A nanobody against a helical phage protein, one variant at a time

The target was a phage protein from Romboutsia, and the sequence shown may be a single domain of it: MLEKLSQIRKDAYLEYLALSYRLRDDRNMFAEDKERLKKQAYKKYKDLEEEIDEIEFAIEMEELHNSRPVDVQI
The binder was a nanobody of 121 residues, and the design we started from was: QVQLVESGGGLVQAGGSLRLSCTASGYDGIPKYMAWYRQAPGKERELVAAIPKYGKPFYADSVKGRFTISRDNTKNTVSLQMDSLKPEDTAVYYCNANWEDPVTGRQSSFWGQGTQVTVSS

Predicted structure:
Amino acid sequence: MLEKLSQIRKDAYLEYLALSYRLRDDRNMFAEDKERLKKQAYKKYKDLEEEIDEIEFAIEMEELHNSRPVDVQI
Amino acid sequence: QVQLVESGGGLVQAGGSLRLSCTASGYDGIPKYMAWYRQAPGKERELVAAIPKYGKPFYADSVKGRFTISRDNTKNTVSLQMDSLKPEDTAVYYCNANWEDPVTGRQSSFWGQGTQVTVSS
Repeated sequence: MLEKLSQIRKDAYLEYLALSYRLRDDRNMFAEDKERLKKQAYKKYKDLEEEIDEIEFAIEMEELHNSRPVDVQI
Repeated sequence: QVQLVESGGGLVQAGGSLRLSCTASGYDGIPKYMAWYRQAPGKERELVAAIPKYGKPFYADSVKGRFTISRDNTKNTVSLQMDSLKPEDTAVYYCNANWEDPVTGRQSSFWGQGTQVTVSS
């Protein structure tokens, strides 16, 4: 579950970077169209980041709260 | 180099208040979450409160309703408002900041040197 969520977030970020790279060299597109497309991809990434980061934080805090050493053996 | 600088510790009477502050510098981006831990002599370091980039903070049961964590992402600053302090809150308080690289997913965790909080009866 967590590995899949991390990959989804990473893929969205890489998609944004790849788009930004392609648009940097595009001489046939107006600047405002380039900016609109980049903002759209970045918003998709940020929306995923927000949702996924909240899930991961909740799980990590639950693990930290419950992972205190058990005073047992040895 | 990443640096976390804590401030606001000190000596206070039971029932009093303190506000801790910590600023993280030297890393690009906003931490995924920031946290306060504490360690009393002879005890293990324990999580006190944590605040994510998005969503609700987390509090240890022992401090709920008394402590409030907040963050300012424009300055990468986390604060801990500590009210109704008890002698049991006496500890060194450590600031913690956690980043994740959005390309690799690798996480980095950094710690401050700590600030002493002493609550006298």

The site lay on helices of the target. One stretch carried S6, R9, K10, Y13 and L14. The other ran from Y45 to H65 and was rich in acids, with E49, E50, D53, E54, E56 and E60 surrounding a greasy patch of F57, M61 and L64. In the starting model, the binder's CDR1 and CDR2 covered the acidic stretch and its greasy patch, while CDR3 reached R9 and Y13. Residues are numbered straight along each chain, not by an antibody scheme. Both the structures and the verdicts on binding came from computation, and nothing here was measured. Each variant was built on the current lead, which at the outset was the starting design.

1. The first variant carried Y54W, in CDR2. With Y54W introduced, the affinity of the binder for the target was predicted to fall. In the lead, Y54 hydrogen-bonded to the target's K46 and E49 and packed against E49 and E50. W54 kept only the packing on E50, and the neighboring binder residue Y33 lost its contacts with E60. Tryptophan is aromatic too, but it is larger and has no hydroxyl, which may be why the polar contacts were not replaced. The starting design remained the lead.

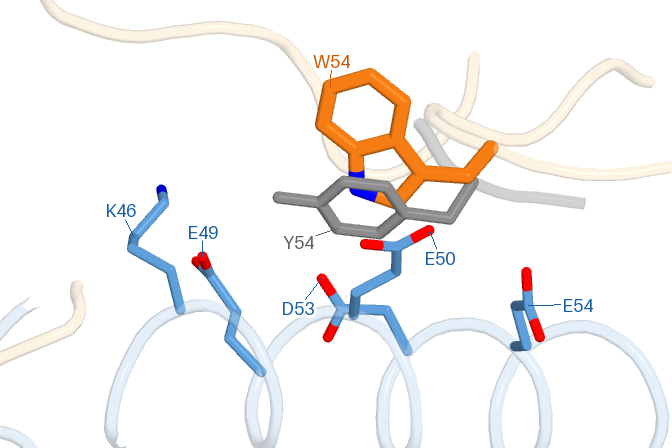
Close-up of Y54W, with the old side chain in gray, the new one in orange and the target's K46, E49, E50, D53 and E54 in blue. Only one of the repeated predictions is pictured each time, with dashes for its possible hydrogen bonds; the text goes by what most predictions agree on, which may be fewer bonds.

2. Next came A50D, also in CDR2. A50D was worth a look, because it was predicted to impair binding to the target, and by a large margin. The lead's A50 was a small side chain resting on the target's F57 and M61. The model could not place D50 with any confidence, so its new contacts cannot be read. A likely reason for the drop is that a charged side chain suits a greasy patch poorly, all the more when the charge is negative and acids lie all around. The lead did not change.

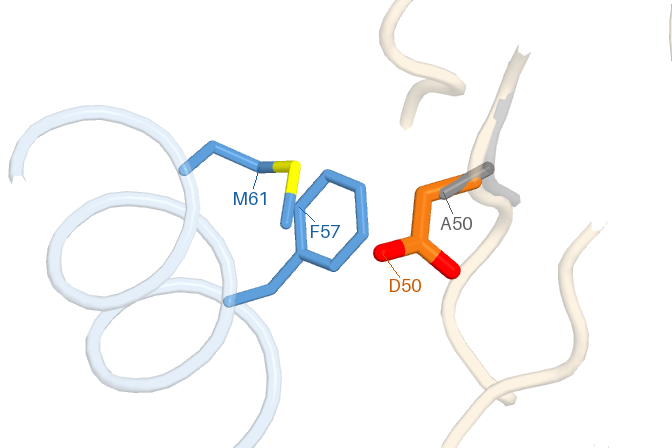
Close-up of A50D beside the target's F57 and M61.

3. This variant paired K32E in CDR1 with G55A in CDR2. In the K32E + G55A variant, the interaction with the target was predicted to be greatly weakened. K32 had formed a salt bridge with the target's E56, though it also sat near the like-charged R9. G55 had offered a hydrogen bond from its backbone to E54. Neither replacement was placed reliably. Reversing the charge at 32 would be expected to turn attraction to E56 into repulsion, but the two mutations came together, so the loss cannot be assigned to either one. The lead stayed as it was.

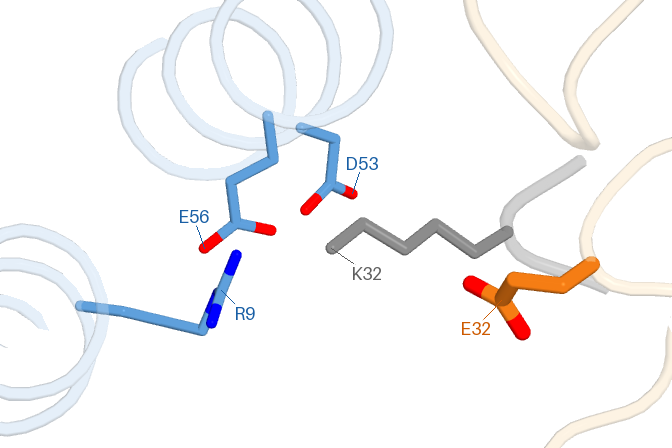
Close-up of K32E with the target's R9, D53 and E56.

4. The fourth variant was P52H, in CDR2. In terms of binding, P52H was predicted to be a step backward from the running best. P52 had packed on the target's F57, a contact between two nonpolar side chains. The pose of H52 was too uncertain to say what it touched instead. Histidine is more polar than proline, so it may have been a weaker partner for F57. The starting design was still the lead.

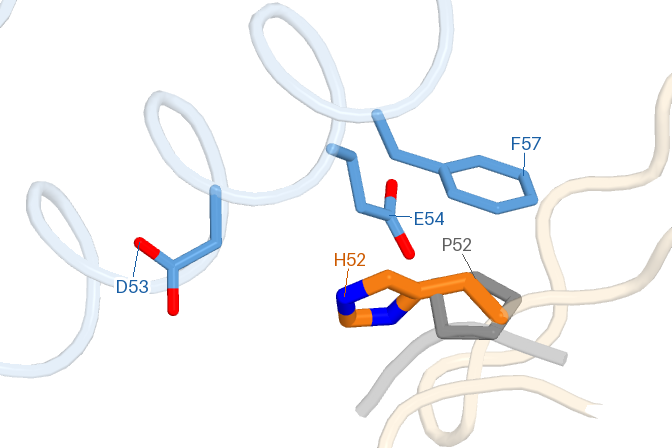
Close-up of P52H with the target's D53, E54 and F57.

5. Attention moved to CDR3 with G105L. What was modeled in this case was G105L, and it appeared to enhance binding to the target. Glycine has no side chain to offer, and G105 had made no consistent contact. L105 packed on the target's S6 and K10, and the binder's V103 picked up a contact with L14. The simplest inference is that leucine supplied nonpolar surface where there had been none. G105L was carried forward, and the design containing it became the current lead.

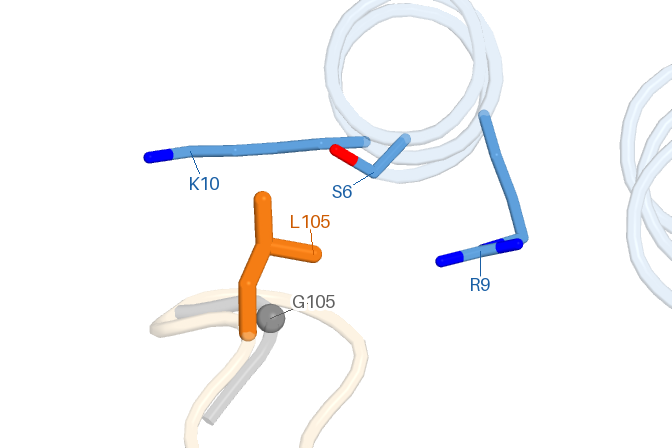
Close-up of G105L with the target's S6, R9 and K10.

6. On that new lead, Y33L in CDR1 was combined with Y54F in CDR2. With Y33L + Y54F introduced, the affinity of the binder for the target was predicted to fall. Y33 had packed on the target's F57, E60 and M61 and hydrogen-bonded to E60, whereas L33 kept only F57. At 54, the lead's tyrosine was seen packing only on E50 in this comparison, and F54 did the same. Both mutations removed a hydroxyl, which may have cost polar contacts near these acids. The visible losses were at 33, but the pair was never separated here. The lead kept both tyrosines.

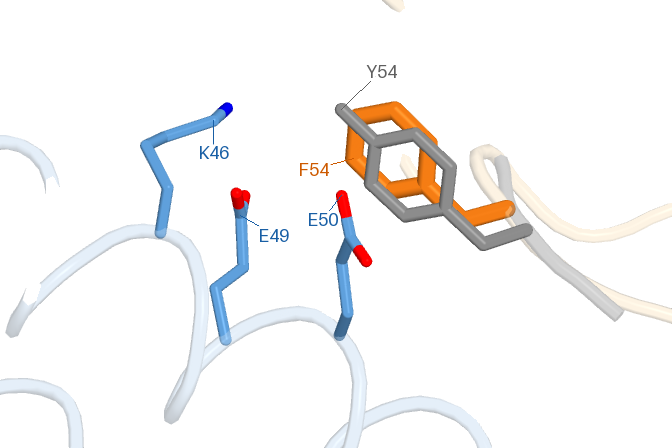
Close-up of Y54F with the target's K46, E49 and E50.

7. The next variant was F58S, in CDR2. F58S was worth a look, because it was not predicted to move binding to the target. F58 had packed on the target's F57 and M61. S58, though much smaller, still touched both and added a hydrogen bond to H65. That polar contact may have made up for the lost aromatic bulk. With no gain to carry forward, the lead kept F58.

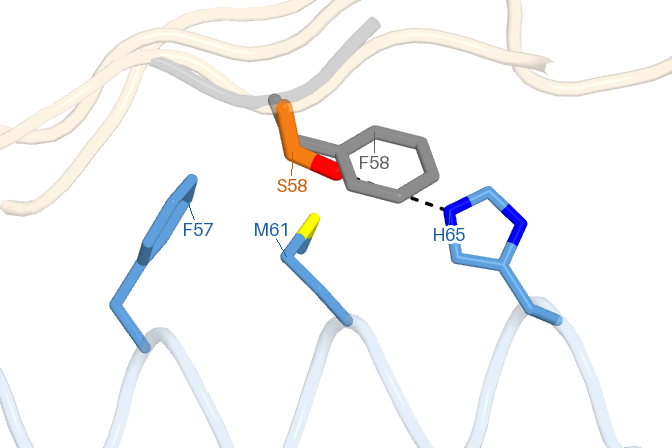
Close-up of F58S with the target's F57, M61 and H65.

8. K32Y returned to CDR1. In the K32Y variant, the interaction with the target was predicted to be weakened. On a simple count this looks odd, because Y32 touched more of the target than K32 had: it packed on D53, E56 and E60, and hydrogen-bonded to E60 and to the backbone of F57. But the salt bridge between K32 and E56 was gone, and the binder's Y33 lost its contacts with E60. Tyrosine is neutral, so it probably could not replace a positive charge among so many acids. K32 stayed in the lead.

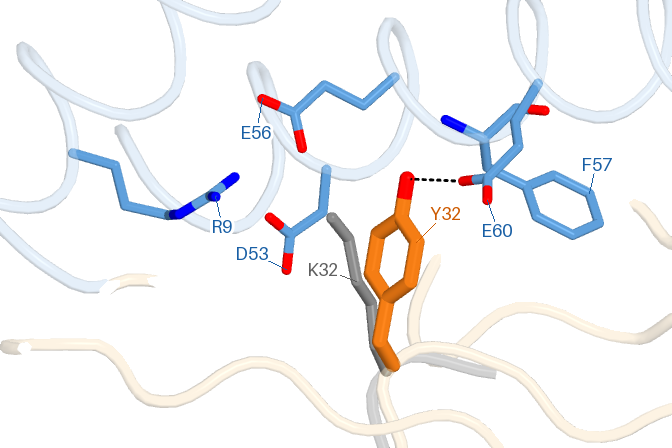
Close-up of K32Y with the target's R9, D53, E56, F57 and E60.

9. I51P changed a CDR2 residue at the edge of the contact. In terms of binding, I51P was predicted to be a large step backward from the running best. I51 had only grazed the target's F57, so there was little direct contact to lose, and P51 could not be placed with confidence. The contacts therefore don't explain the size of the drop. Proline is rigid, and it may have disturbed the loop that holds the neighboring residues. The lead was unchanged.

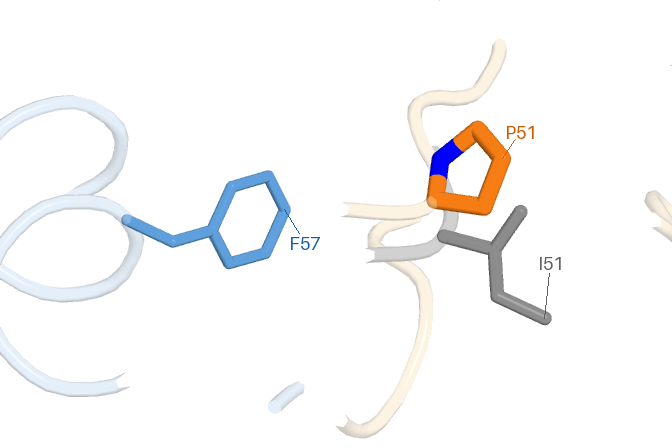
Close-up of I51P with the target's F57.

10. K53H was the next CDR2 variant. What was modeled in this case was K53H, and it appeared to leave binding to the target unaffected. K53 had formed a salt bridge with the target's E49, and H53 made no lasting contact at all. Histidine is only partly charged near neutral pH, so losing the salt bridge is unsurprising. That the prediction barely changed suggests this salt bridge contributed little. The lead kept its lysine.

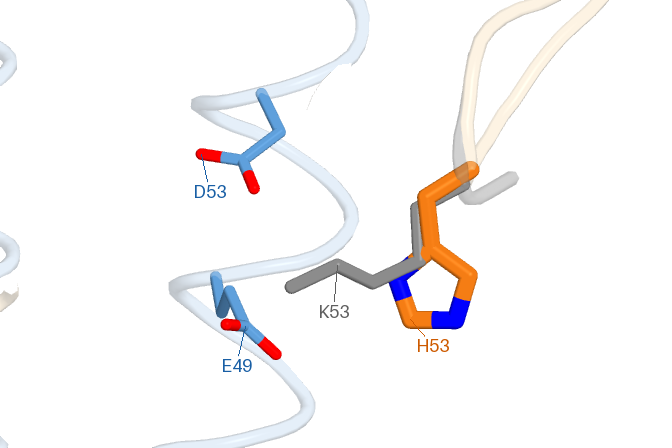
Close-up of K53H with the target's E49 and D53.

11. P52W revisited a position already tried with histidine. With P52W introduced, the affinity of the binder for the target was predicted to fall sharply. W52 gained a good deal: it packed on the target's E50, D53, E54 and F57, where P52 had touched only F57, and it hydrogen-bonded to the backbone of D53. Farther off, the binder's W111 met V72. Meanwhile Y33 lost both its packing on E60 and its hydrogen bond there. Tryptophan is far bulkier than proline, and making room for it may have cost more than it gave. P52 stayed in the lead.

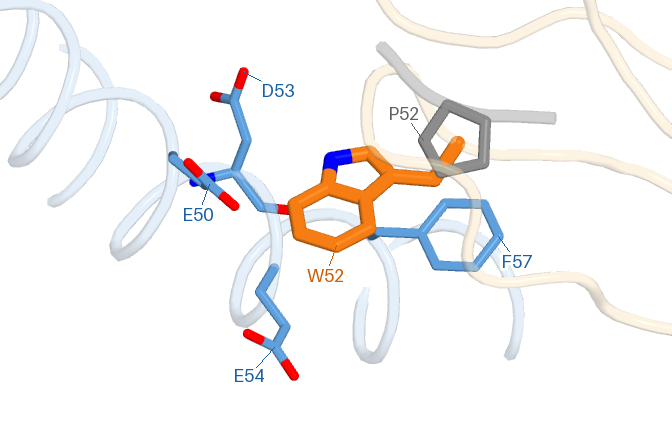
Close-up of P52W with the target's E50, D53, E54 and F57.

12. This variant joined I51Y in CDR2 to V103A in CDR3. I51Y + V103A was worth a look, because it was predicted to improve binding to the target. The contacts gave little hint of why. Y51 only grazed the target's F57, just as I51 had. A103 kept the packing on Y13 but lost V103's contact with L14 and its backbone hydrogen bond to K10. The gain is unexplained, and it belongs to the pair, since neither mutation was tried alone. Both were carried forward, so the current lead now held I51Y, V103A and G105L.

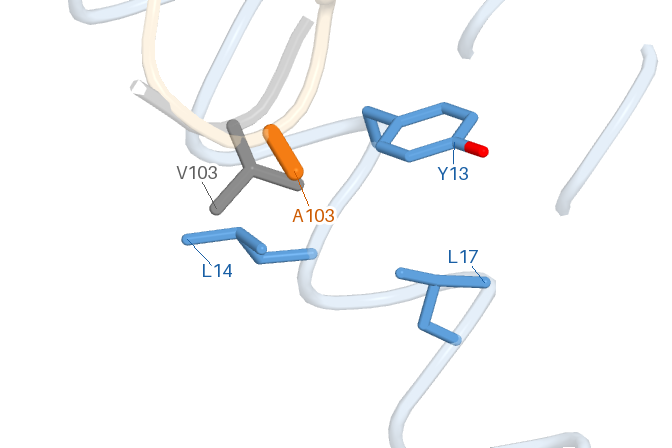
Close-up of V103A with the target's Y13, L14 and L17.

13. Two CDR2 mutations came next, Y54G and F58E. In the Y54G + F58E variant, the interaction with the target was predicted to be greatly weakened. Y54 had hydrogen-bonded to the target's K46 and E49 and packed on E49, E50 and D53, while G54 held on to nothing. E58 still packed on F57 and M61 but lost H65. One mutation removed a whole side chain and the other brought a negative charge to an acidic surface, so either could plausibly have done harm, and their shares are unknown. The lead stood.

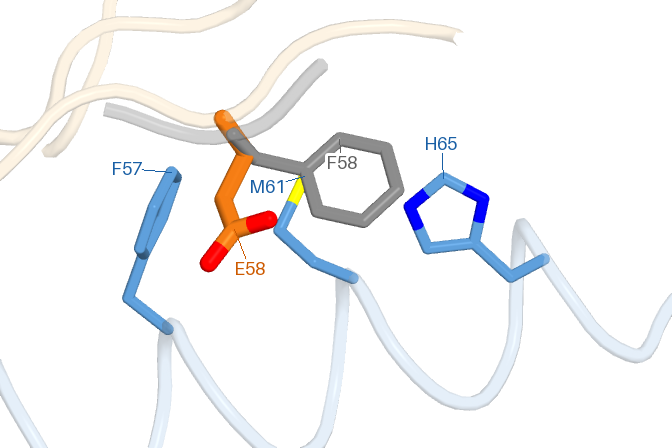
Close-up of F58E with the target's F57, M61 and H65.

14. K32R in CDR1 was paired with Y54N in CDR2. In terms of binding, K32R + Y54N was predicted to be a step backward from the running best. R32 kept the positive charge, but its salt bridge was with the target's E60 instead of E56. N54 packed on E50 and hydrogen-bonded to D53, giving up K46 and E49. The binder's Y33 also lost its hydrogen bond to E60. Asparagine is smaller than tyrosine and has no ring, which may explain the thinner contact at 54, though the arginine cannot be cleared. Neither mutation was kept.

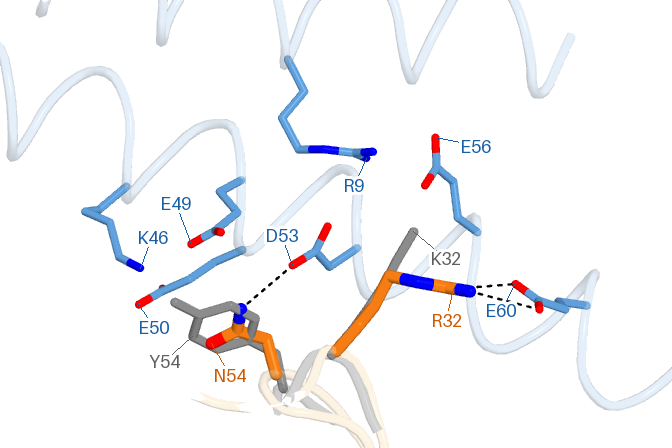
Close-up of Y54N and K32R with the target's R9, K46, E49, E50, D53, E56 and E60.

15. Y33I in CDR1 was joined by F58L in CDR2. What was modeled in this case was Y33I + F58L, and it appeared to impair binding to the target. I33 kept the packing on the target's F57 but lost M61 and everything Y33 had shared with E60. L58 held F57 and M61 and let go of H65. Nearby, the binder's Y54 and the backbone of G55 both gained contacts with E54, evidently not enough to compensate. Isoleucine has no hydroxyl with which to hydrogen-bond to E60, a likely part of the loss, but the mutations were not separated. The lead was unchanged.

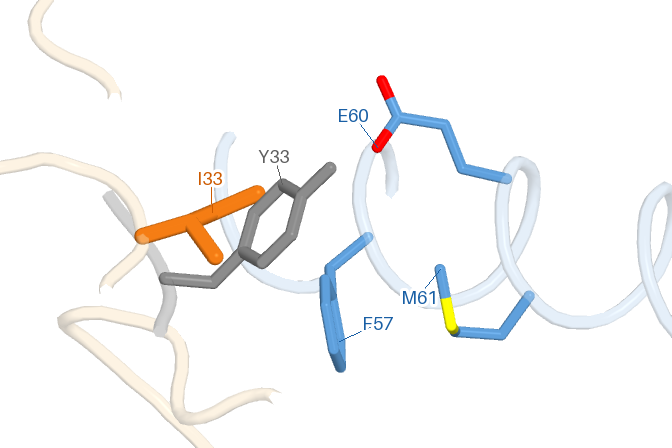
Close-up of Y33I with the target's F57, E60 and M61.

16. Y33P then changed the same CDR1 position alone. With Y33P introduced, the affinity of the binder for the target was predicted to fall steeply. P33 still touched the target's F57, but the contacts with E60 and M61 disappeared. Other parts of the binder adjusted: K32 formed a salt bridge with D53, L47 reached M61, and E100 was no longer close to E56. Proline has neither the ring nor the hydroxyl of tyrosine, and its rigidity may have added to the damage. Y33 remained in the lead.

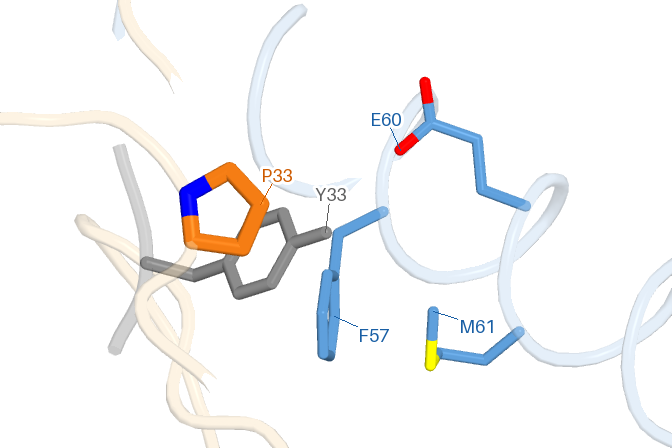
Close-up of Y33P with the target's F57, E60 and M61.

17. E100D, in CDR3, was as conservative as a mutation can be. E100D was worth a look, because it was predicted to impair binding to the target, and severely. Yet D100 kept the salt bridge with the target's R9. It sat near the like-charged D53 as well as E56, while the binder's Y54, G55 and A103 all gained contacts. The contacts don't account for so large a drop. Aspartate has the same charge on a shorter side chain, so length may matter here, but that is only a guess. E100 was retained.

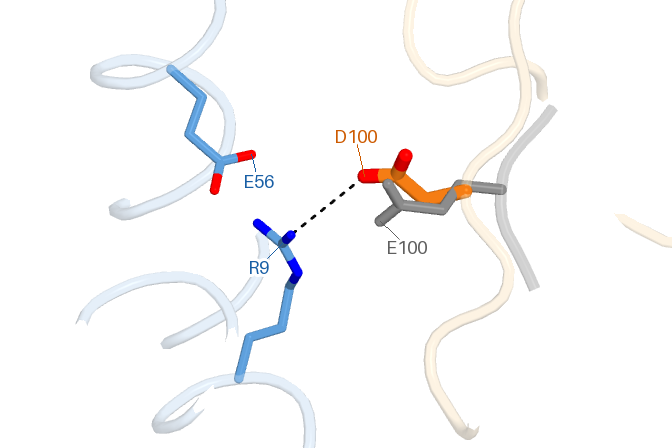
Close-up of E100D with the target's R9 and E56.

The overall best was therefore the lead from the twelfth variant, carrying I51Y, V103A and G105L. It was predicted to bind far better than the starting design, with moderate confidence in its modeled interface: QVQLVESGGGLVQAGGSLRLSCTASGYDGIPKYMAWYRQAPGKERELVAAYPKYGKPFYADSVKGRFTISRDNTKNTVSLQMDSLKPEDTAVYYCNANWEDPATLRQSSFWGQGTQVTVSS

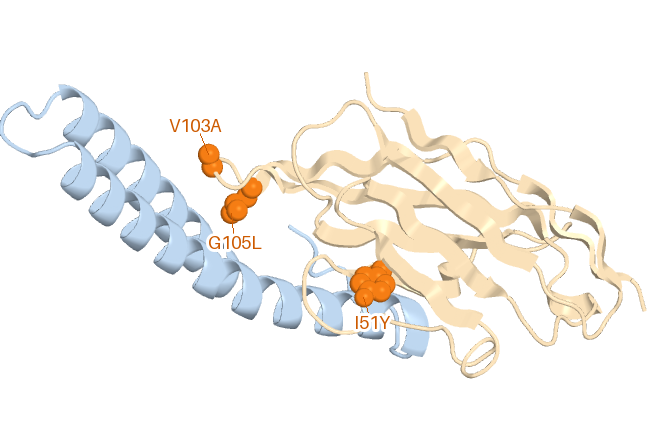
The whole final complex, with the target in pale blue, the binder in pale orange and the side chains that differ from the start shown as orange spheres.

What, then, does this target want from a binder? The predictions favor a tyrosine at 33, which can pack on the target's F57 and M61 and also hydrogen-bond to E60. Proline there did badly alone, and leucine and isoleucine did badly in pairs. They favor tyrosine at 54 too, reaching K46 and the acids around it. Tryptophan alone was worse, and phenylalanine, glycine and asparagine all appeared in losing pairs.

At 32, a lysine facing E56 is favored. Neutral tyrosine lost ground despite its many contacts, while glutamate and arginine were tested only in company. Against F57, the predictions favor a small, uncharged residue at 50 and proline at 52, where both histidine and tryptophan were worse. Position 51 should not be proline. On the other helix, leucine at 105 is favored for its packing on S6 and K10, and glutamate at 100 for its link to R9. Tyrosine at 51 and alanine at 103 are favored only as a pair.

Some positions looked tolerant: 53 took histidine and 58 took serine without a predicted change. The things to avoid are new negative charge facing the acidic helix, bulk forced in at 52, and any change that costs Y33 its hold on E60. More contacts did not reliably mean better predicted binding, and only an experiment can show whether any of these designs binds at all.